# Side-chain swaps in a nanobody against a GIY-YIG domain protein

The target is a GIY-YIG domain-containing protein from unclassified Chloroflexota.

Target sequence: MQFFVYILLNPDNRFYIGQTSDLQLRLQRHNEGKVISTKSRRPWKLVYSEQFDTRSEAISRERQLKRLKSKKALQALVAQ

Starting nanobody, numbered sequentially: QVQLVESGGGLVQAGGSLRLSCAASGRTSSIGVMGWFRQAPGKEREFVAAIILSTGTTYYADSVKGRFTISRDNAKNTVYLQMNSLKPEDTAVYYCAASTVDTDQAEIDDFKYWGQGTQVTVSS

The two are predicted to dock like this:
């Protein structure tokens, strides 16, 4: 079972950081307006992801990325 | 098991205000997100607003943004919907809903607990 941490970008240059086991389905749900935190700022595109073997690793990484609190740090990560 | 009870609905003139309340009881420690949905006659139920109970972060449907405010009182296990500048198109049954998802990843389909609804009628 694969687990992903991912970053979405919208047209206003806002980032969203999430965790999922199915990237394509999750992106679809974001853009269908089914995710309450991202519904009003659609559309979203997938700009970055990391793969993990365990959910706990993905959750830990998600928390780490959310703690950055810096648009520049996220932009640098996404650019690599 | 969680029970949700709404109150505060009623009849109000256009331009007026109402404040809805939703009290949660039962296994409330498992609730991560609470919110409001509404259903007008002949229409599908639609999302209105939600709040993440641990952080206080709020989300709104575009149709109510700027007019409605969701808030919480965690000590009372209660959320509120302050509805200002009401319009006839806001007429609906308003449902309180809750999810055990406790992050900004919550989906509309994750809301498993529902109140019985309270009628809001906005007259022109």

All structures and changes in binding described here are computed predictions, not measurements.

## 1. Y59E+A106W

The binder's Tyr59, in CDR2, rests against target Ile36 and Ser37, while Ala106, in CDR3, touches Ile36 and pairs with it through a backbone hydrogen bond. How does Y59E+A106W change predicted binding relative to the starting design, the initial reference?

It erodes it severely, and no reliable complex emerges. Charge or extra bulk beside the hydrophobic Ile36 could be responsible, but the two swaps cannot be separated.

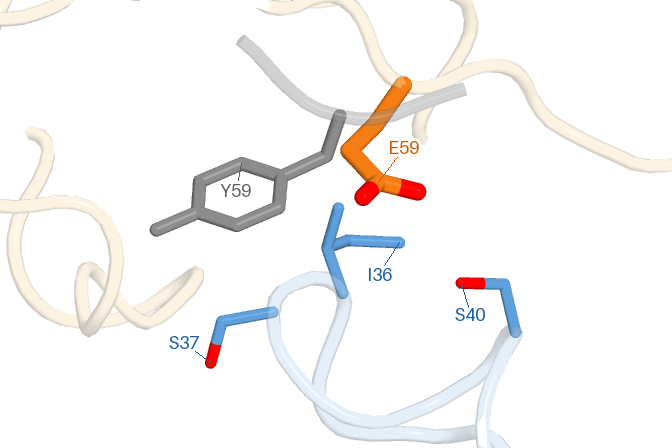
The Y59E swap is shown with target Ile36, Ser37 and Ser40, the old side chain in gray, the new in orange and target residues in blue. Each close-up shows one of several predicted models, with close polar atoms joined by dashes; the text follows the consensus of the predictions, so the two can differ.

## 2. Q105L

Gln105, in the binder's CDR3, lies against target Gly18 and hydrogen-bonds to Glu62 and the backbone of Gln19, while its own backbone bonds to Arg26. Is Q105L a favourable change?

No, it is predicted to be highly unfavourable, with no dependable binding pose. Leucine is similar in size but lacks the amide, which this polar site probably needs.

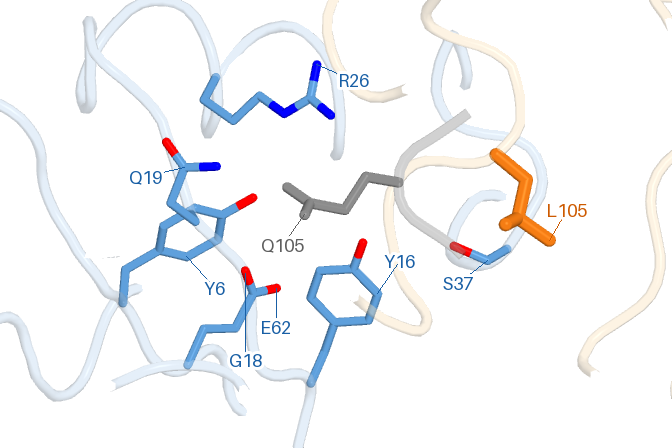
Q105L is shown among target residues including Gly18, Gln19, Arg26 and Glu62.

## 3. A106Y

The binder's Ala106 sits backbone to backbone with target Ile36. Is A106Y expected to enhance or reduce affinity?

It is expected to reduce it sharply, and the binder's placement becomes uncertain. Such close backbone pairing likely leaves no room for a large ring, which would also fit the tryptophan in mutant 1.

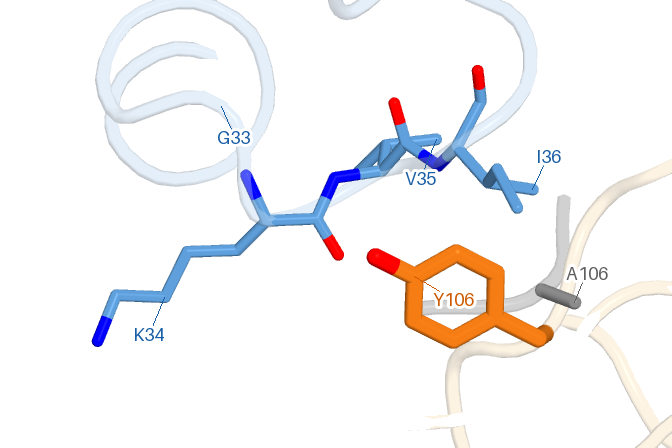
A106Y is shown beside target Gly33, Lys34, Val35 and Ile36.

## 4. I108Y

Ile108, in the binder's CDR3, leans on target Lys34 and shares a backbone hydrogen bond with it. What is the binding outcome of I108Y?

Predicted binding improves, and this mutant becomes the reference. Tyr108 keeps the Lys34 contacts and also reaches target Ile36 and Lys39, although the binder's framework residue Phe47 loses touch with Lys39. The broad ring plausibly covers more of the isoleucine and the lysines' hydrocarbon stems.

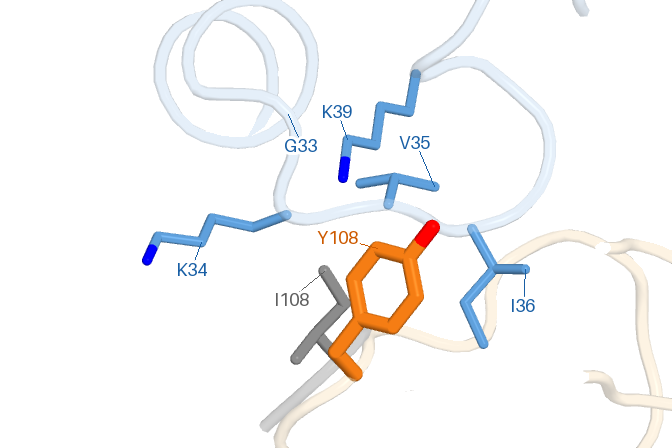
I108Y is shown with the target's Gly33 to Ile36 stretch and Lys39.

## 5. E107G

The binder's Glu107, in CDR3, forms salt bridges with target Arg26 and Arg29 and nestles against Arg29, Lys34 and Val35. Would E107G bind more weakly or more strongly than the reference?

Much more weakly, the prediction suggests, and no convincing complex forms. Glycine removes both the charge that complements the arginines and the side-chain packing, and it may also loosen the loop.

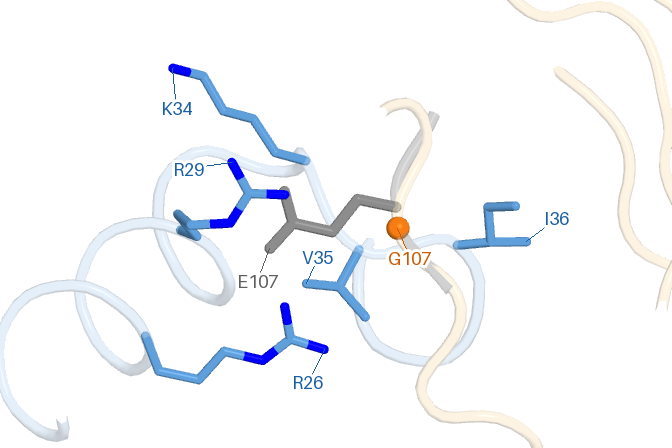
E107G is shown with target Arg26, Arg29, Lys34, Val35 and Ile36.

## 6. Y59W+Y108H

Binder Tyr59 covers target Ile36 and Ser37, and binder Tyr108 covers Lys34, Ile36 and Lys39. Does Y59W+Y108H reduce affinity?

Yes, predicted affinity falls steeply, and the pose cannot be trusted. Both positions stay aromatic, so a ring alone is apparently not enough at one or both of them.

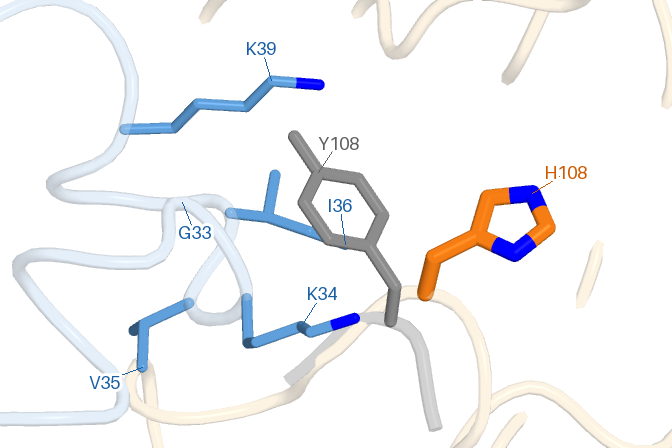
The Y108H swap is shown near target Lys34, Ile36 and Lys39.

## 7. V33I

Val33, in the binder's CDR1, makes no lasting contact with the target. What does V33I do to binding?

It boosts predicted binding and joins I108Y in the reference. Ile33 also stays clear of the target, so contacts do not explain the gain. The added carbon might improve packing within the nanobody.

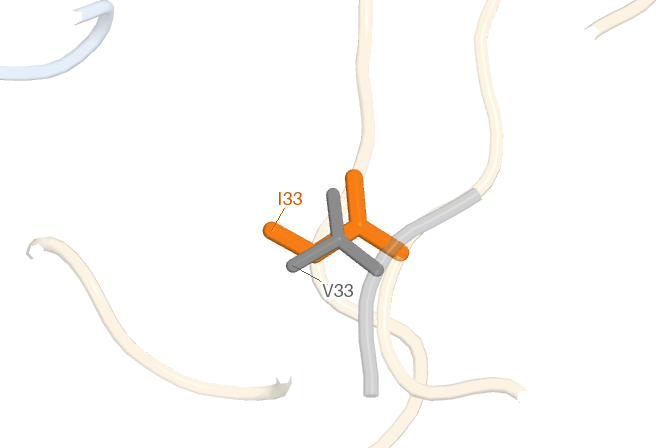
V33I is shown with no target residue near enough to draw.

## 8. Y59N

The ring of binder Tyr59 lies on target Ile36 and Ser37. Is Y59N a change for the better?

No, it is computed to be far less favourable, leaving no credible pose. Short, polar asparagine probably cannot replace the ring's flat surface against Ile36.

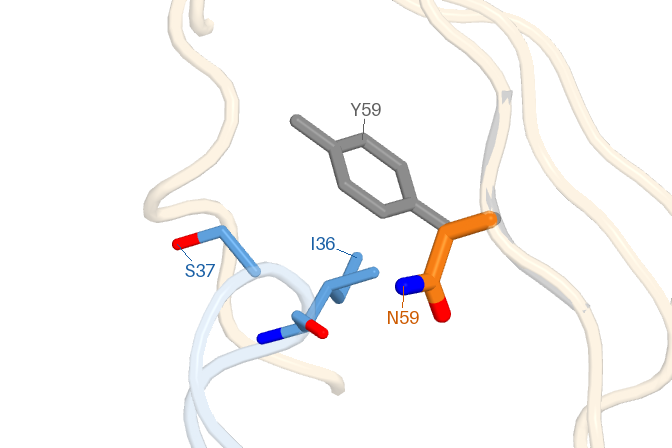
Y59N is overlaid on the earlier design's pose, beside target Ile36 and Ser37.

## 9. Y59R

The reference still has Tyr59 against target Ile36 and Ser37. Should Y59R enhance affinity or reduce it?

A large reduction is expected, again without a well-defined complex. Arginine has length but is flexible and charged, likely a poor match for Ile36. Its positive charge may also be unwelcome near this lysine-bearing target loop.

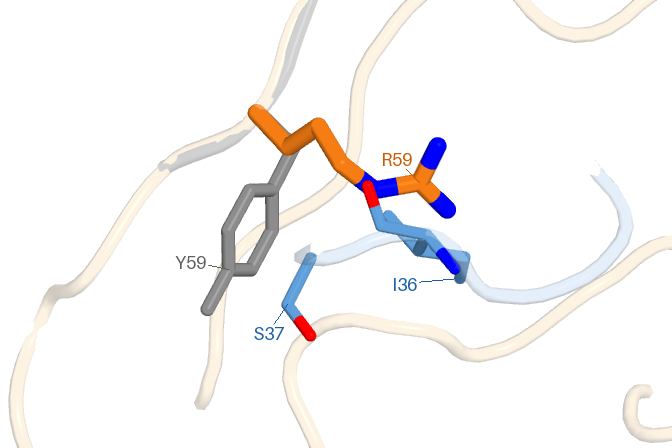
Y59R is superimposed on the earlier design's pose, with target Ile36 and Ser37.

## 10. Y59H

With binder Tyr59 contacting target Ile36 and Ser37, how would you characterise the outcome of Y59H?

Predicted binding is impaired, though less than with asparagine or arginine. His59 keeps contact with Ile36 and Ser37. Elsewhere, binder Phe47 gains contact with Ile36, and binder Lys65 comes near the like-charged target Arg41. A smaller, more polar ring seems to be only a partial substitute for tyrosine.

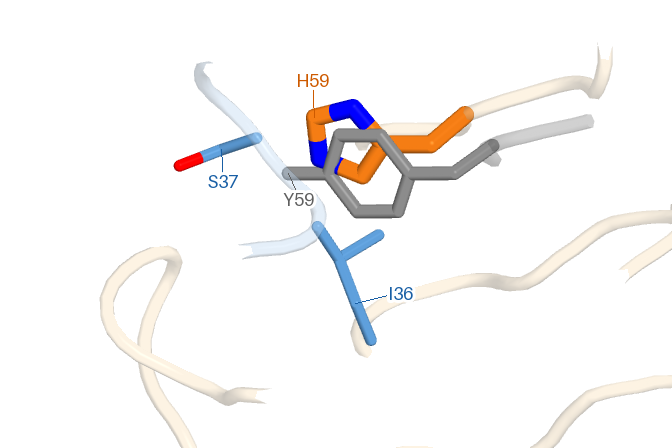
Y59H is shown next to target Ile36 and Ser37.

## 11. Y108D

The binder's Tyr108 spans target Lys34, Ile36 and Lys39, with a backbone bond to Lys34. Would Y108D bind more tightly or more loosely than the reference?

More loosely, according to the prediction. Asp108 keeps the backbone bond and forms a salt bridge with Lys39, but the ring's packing disappears. Binder Phe47 picks up target Ile36 and Lys39, and binder Asp62 meets target Ser40. Covering this surface appears to be worth more than pairing with its charge.

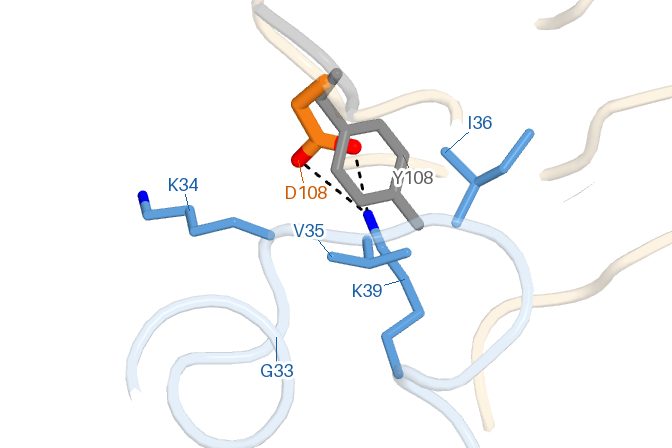
Y108D is shown near target Lys34, Ile36 and Lys39.

## 12. S99T

Ser99, early in the binder's CDR3, has no persistent target contact. Does S99T lower affinity?

No, it raises predicted affinity, and the reference now carries V33I+S99T+I108Y. Thr99 makes no stable target contact either, so any effect is presumably indirect. Its branched side chain may steady the loop.

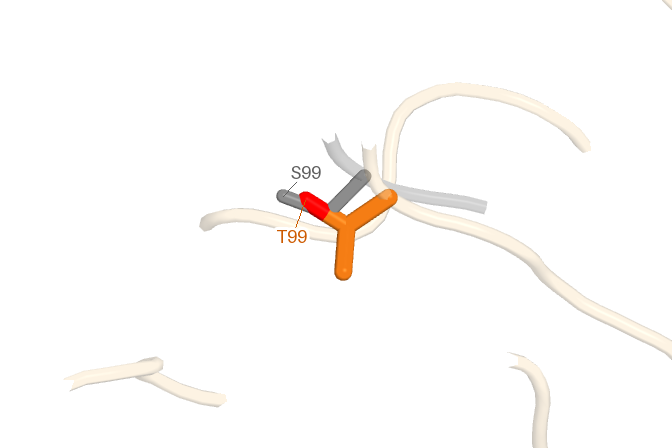
S99T is shown with no target residue in drawing range.

## 13. V101I

Val101, also in the binder's CDR3, does not consistently touch the target. How does V101I affect binding?

It leaves predicted binding about as is, and the reference keeps valine. Ile101 likewise finds no regular partner on the target, so the extra carbon seems to have little to do.

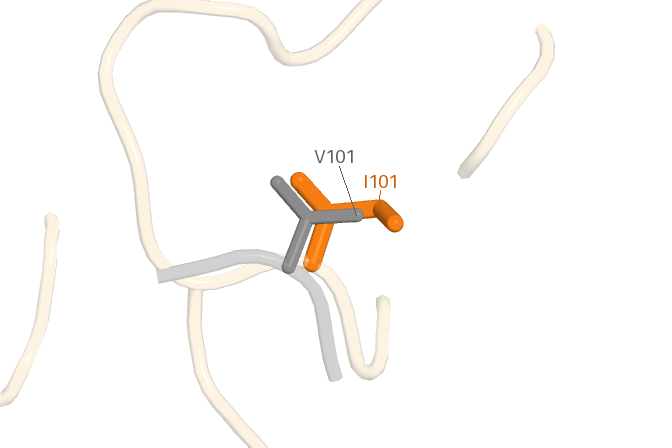
V101I is shown without target residues, none being close enough.

## 14. D104E

The binder's Asp104, in CDR3, forms a salt bridge with target Lys66, touches Tyr16 and lies near the like-charged Glu62. Its backbone hydrogen-bonds to target Tyr16 and Ser37. Is D104E favourable?

No, it is modelled as unfavourable. Glu104 keeps the Lys66 bridge and the Ser37 bond and is no longer close to Glu62, but it loses both the bond and the packing with Tyr16. The longer side chain probably shifts the loop's fit.

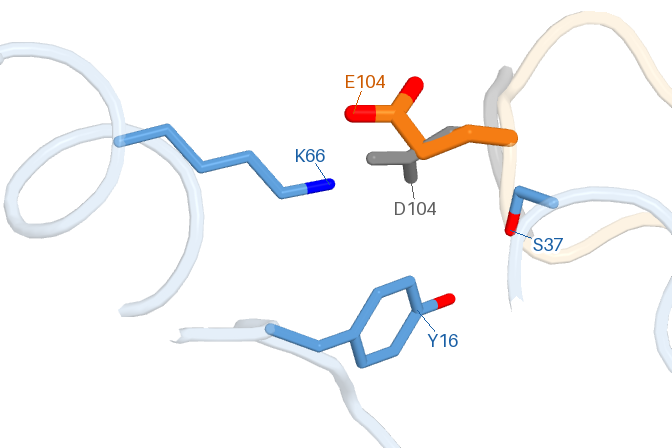
D104E is shown with target Tyr16, Ser37 and Lys66.

## 15. Y108Q+D109E

In the binder's CDR3, Tyr108 lies across target Lys34, Ile36 and Lys39, and Asp109 forms a salt bridge with target Arg29. Is Y108Q+D109E likely to enhance or reduce affinity?

It is expected to reduce it greatly. Gln108 keeps the backbone bond to Lys34 and hydrogen-bonds to Lys39 but gives up the packing, while Glu109 retains the Arg29 bridge. Binder Asp62 and Ala106 gain contact with target Ser40 and Ile36 respectively, and binder Lys65 nears target Arg41. Losing the ring is a plausible cause, as in mutant 11, but neither swap is tested alone.

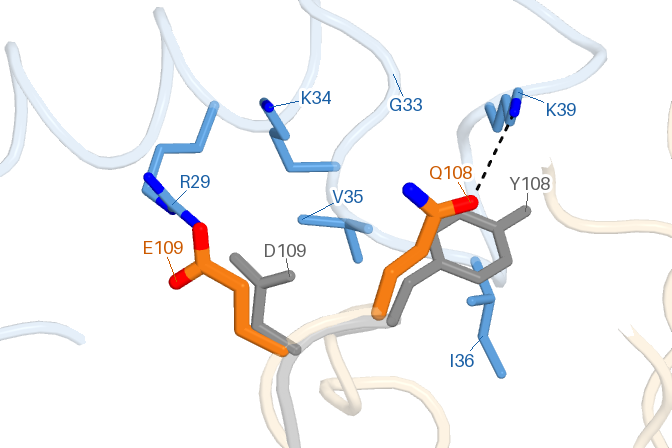
Y108Q+D109E is shown with target residues including Arg29, Lys34, Ile36 and Lys39.

## 16. T100N+T103D

Neither Thr100 nor Thr103, both in the binder's CDR3, holds a contact with the target. What is the outcome of T100N+T103D?

Predicted binding improves, and both swaps enter the reference. Asn100 has no lasting target contact, and Asp103 merely sits near target Glu62, a like charge that would normally repel it. The contacts do not account for the gain, and neither swap can be credited alone.

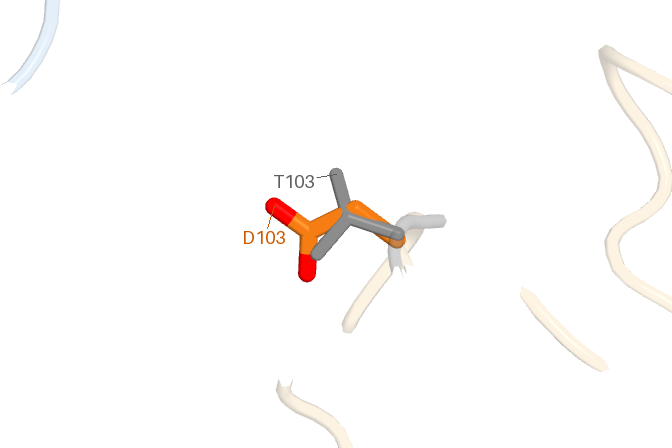
The T103D swap is shown with no target residue close enough to include.

## The best design and what the target wants

The best design is mutant 16, carrying V33I+S99T+T100N+T103D+I108Y. It is predicted to bind far better than the starting nanobody, with a confidently modelled interface.

Final sequence: QVQLVESGGGLVQAGGSLRLSCAASGRTSSIGIMGWFRQAPGKEREFVAAIILSTGTTYYADSVKGRFTISRDNAKNTVYLQMNSLKPEDTAVYYCAATNVDDDQAEYDDFKYWGQGTQVTVSS

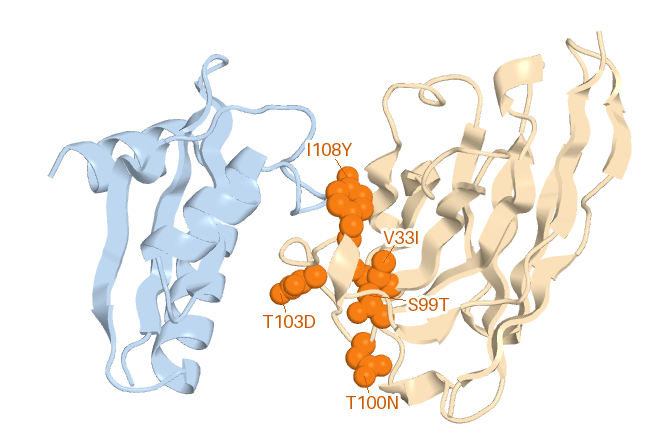
The whole final complex is shown with the target in pale blue, the binder in pale orange and side chains that differ from the start as orange spheres.

The predictions favor a binder whose CDR3 residues 104 to 109 carry most of the interface. Position 104 suits a short aspartate, reaching target Lys66 while staying against Tyr16. Position 105 suits glutamine, whose amide can bond to target Gln19 and Glu62. Small alanine at 106 allows backbone pairing with target Ile36. Glutamate at 107 meets target Arg26 and Arg29, with Asp109 also engaging Arg29.

Around target Ile36, the predictions favor aromatic cover: tyrosine at binder positions 59 and 108, alongside Phe47 and Phe111, which are never varied. Away from direct contact, they favor Ile33, Thr99 and the Asn100 and Asp103 pair, for reasons that remain uncertain.

They argue against replacing Tyr59, trading the ring at 108 for a polar contact, putting bulk at 106, lengthening Asp104, or stripping the polar groups from Gln105 and Glu107.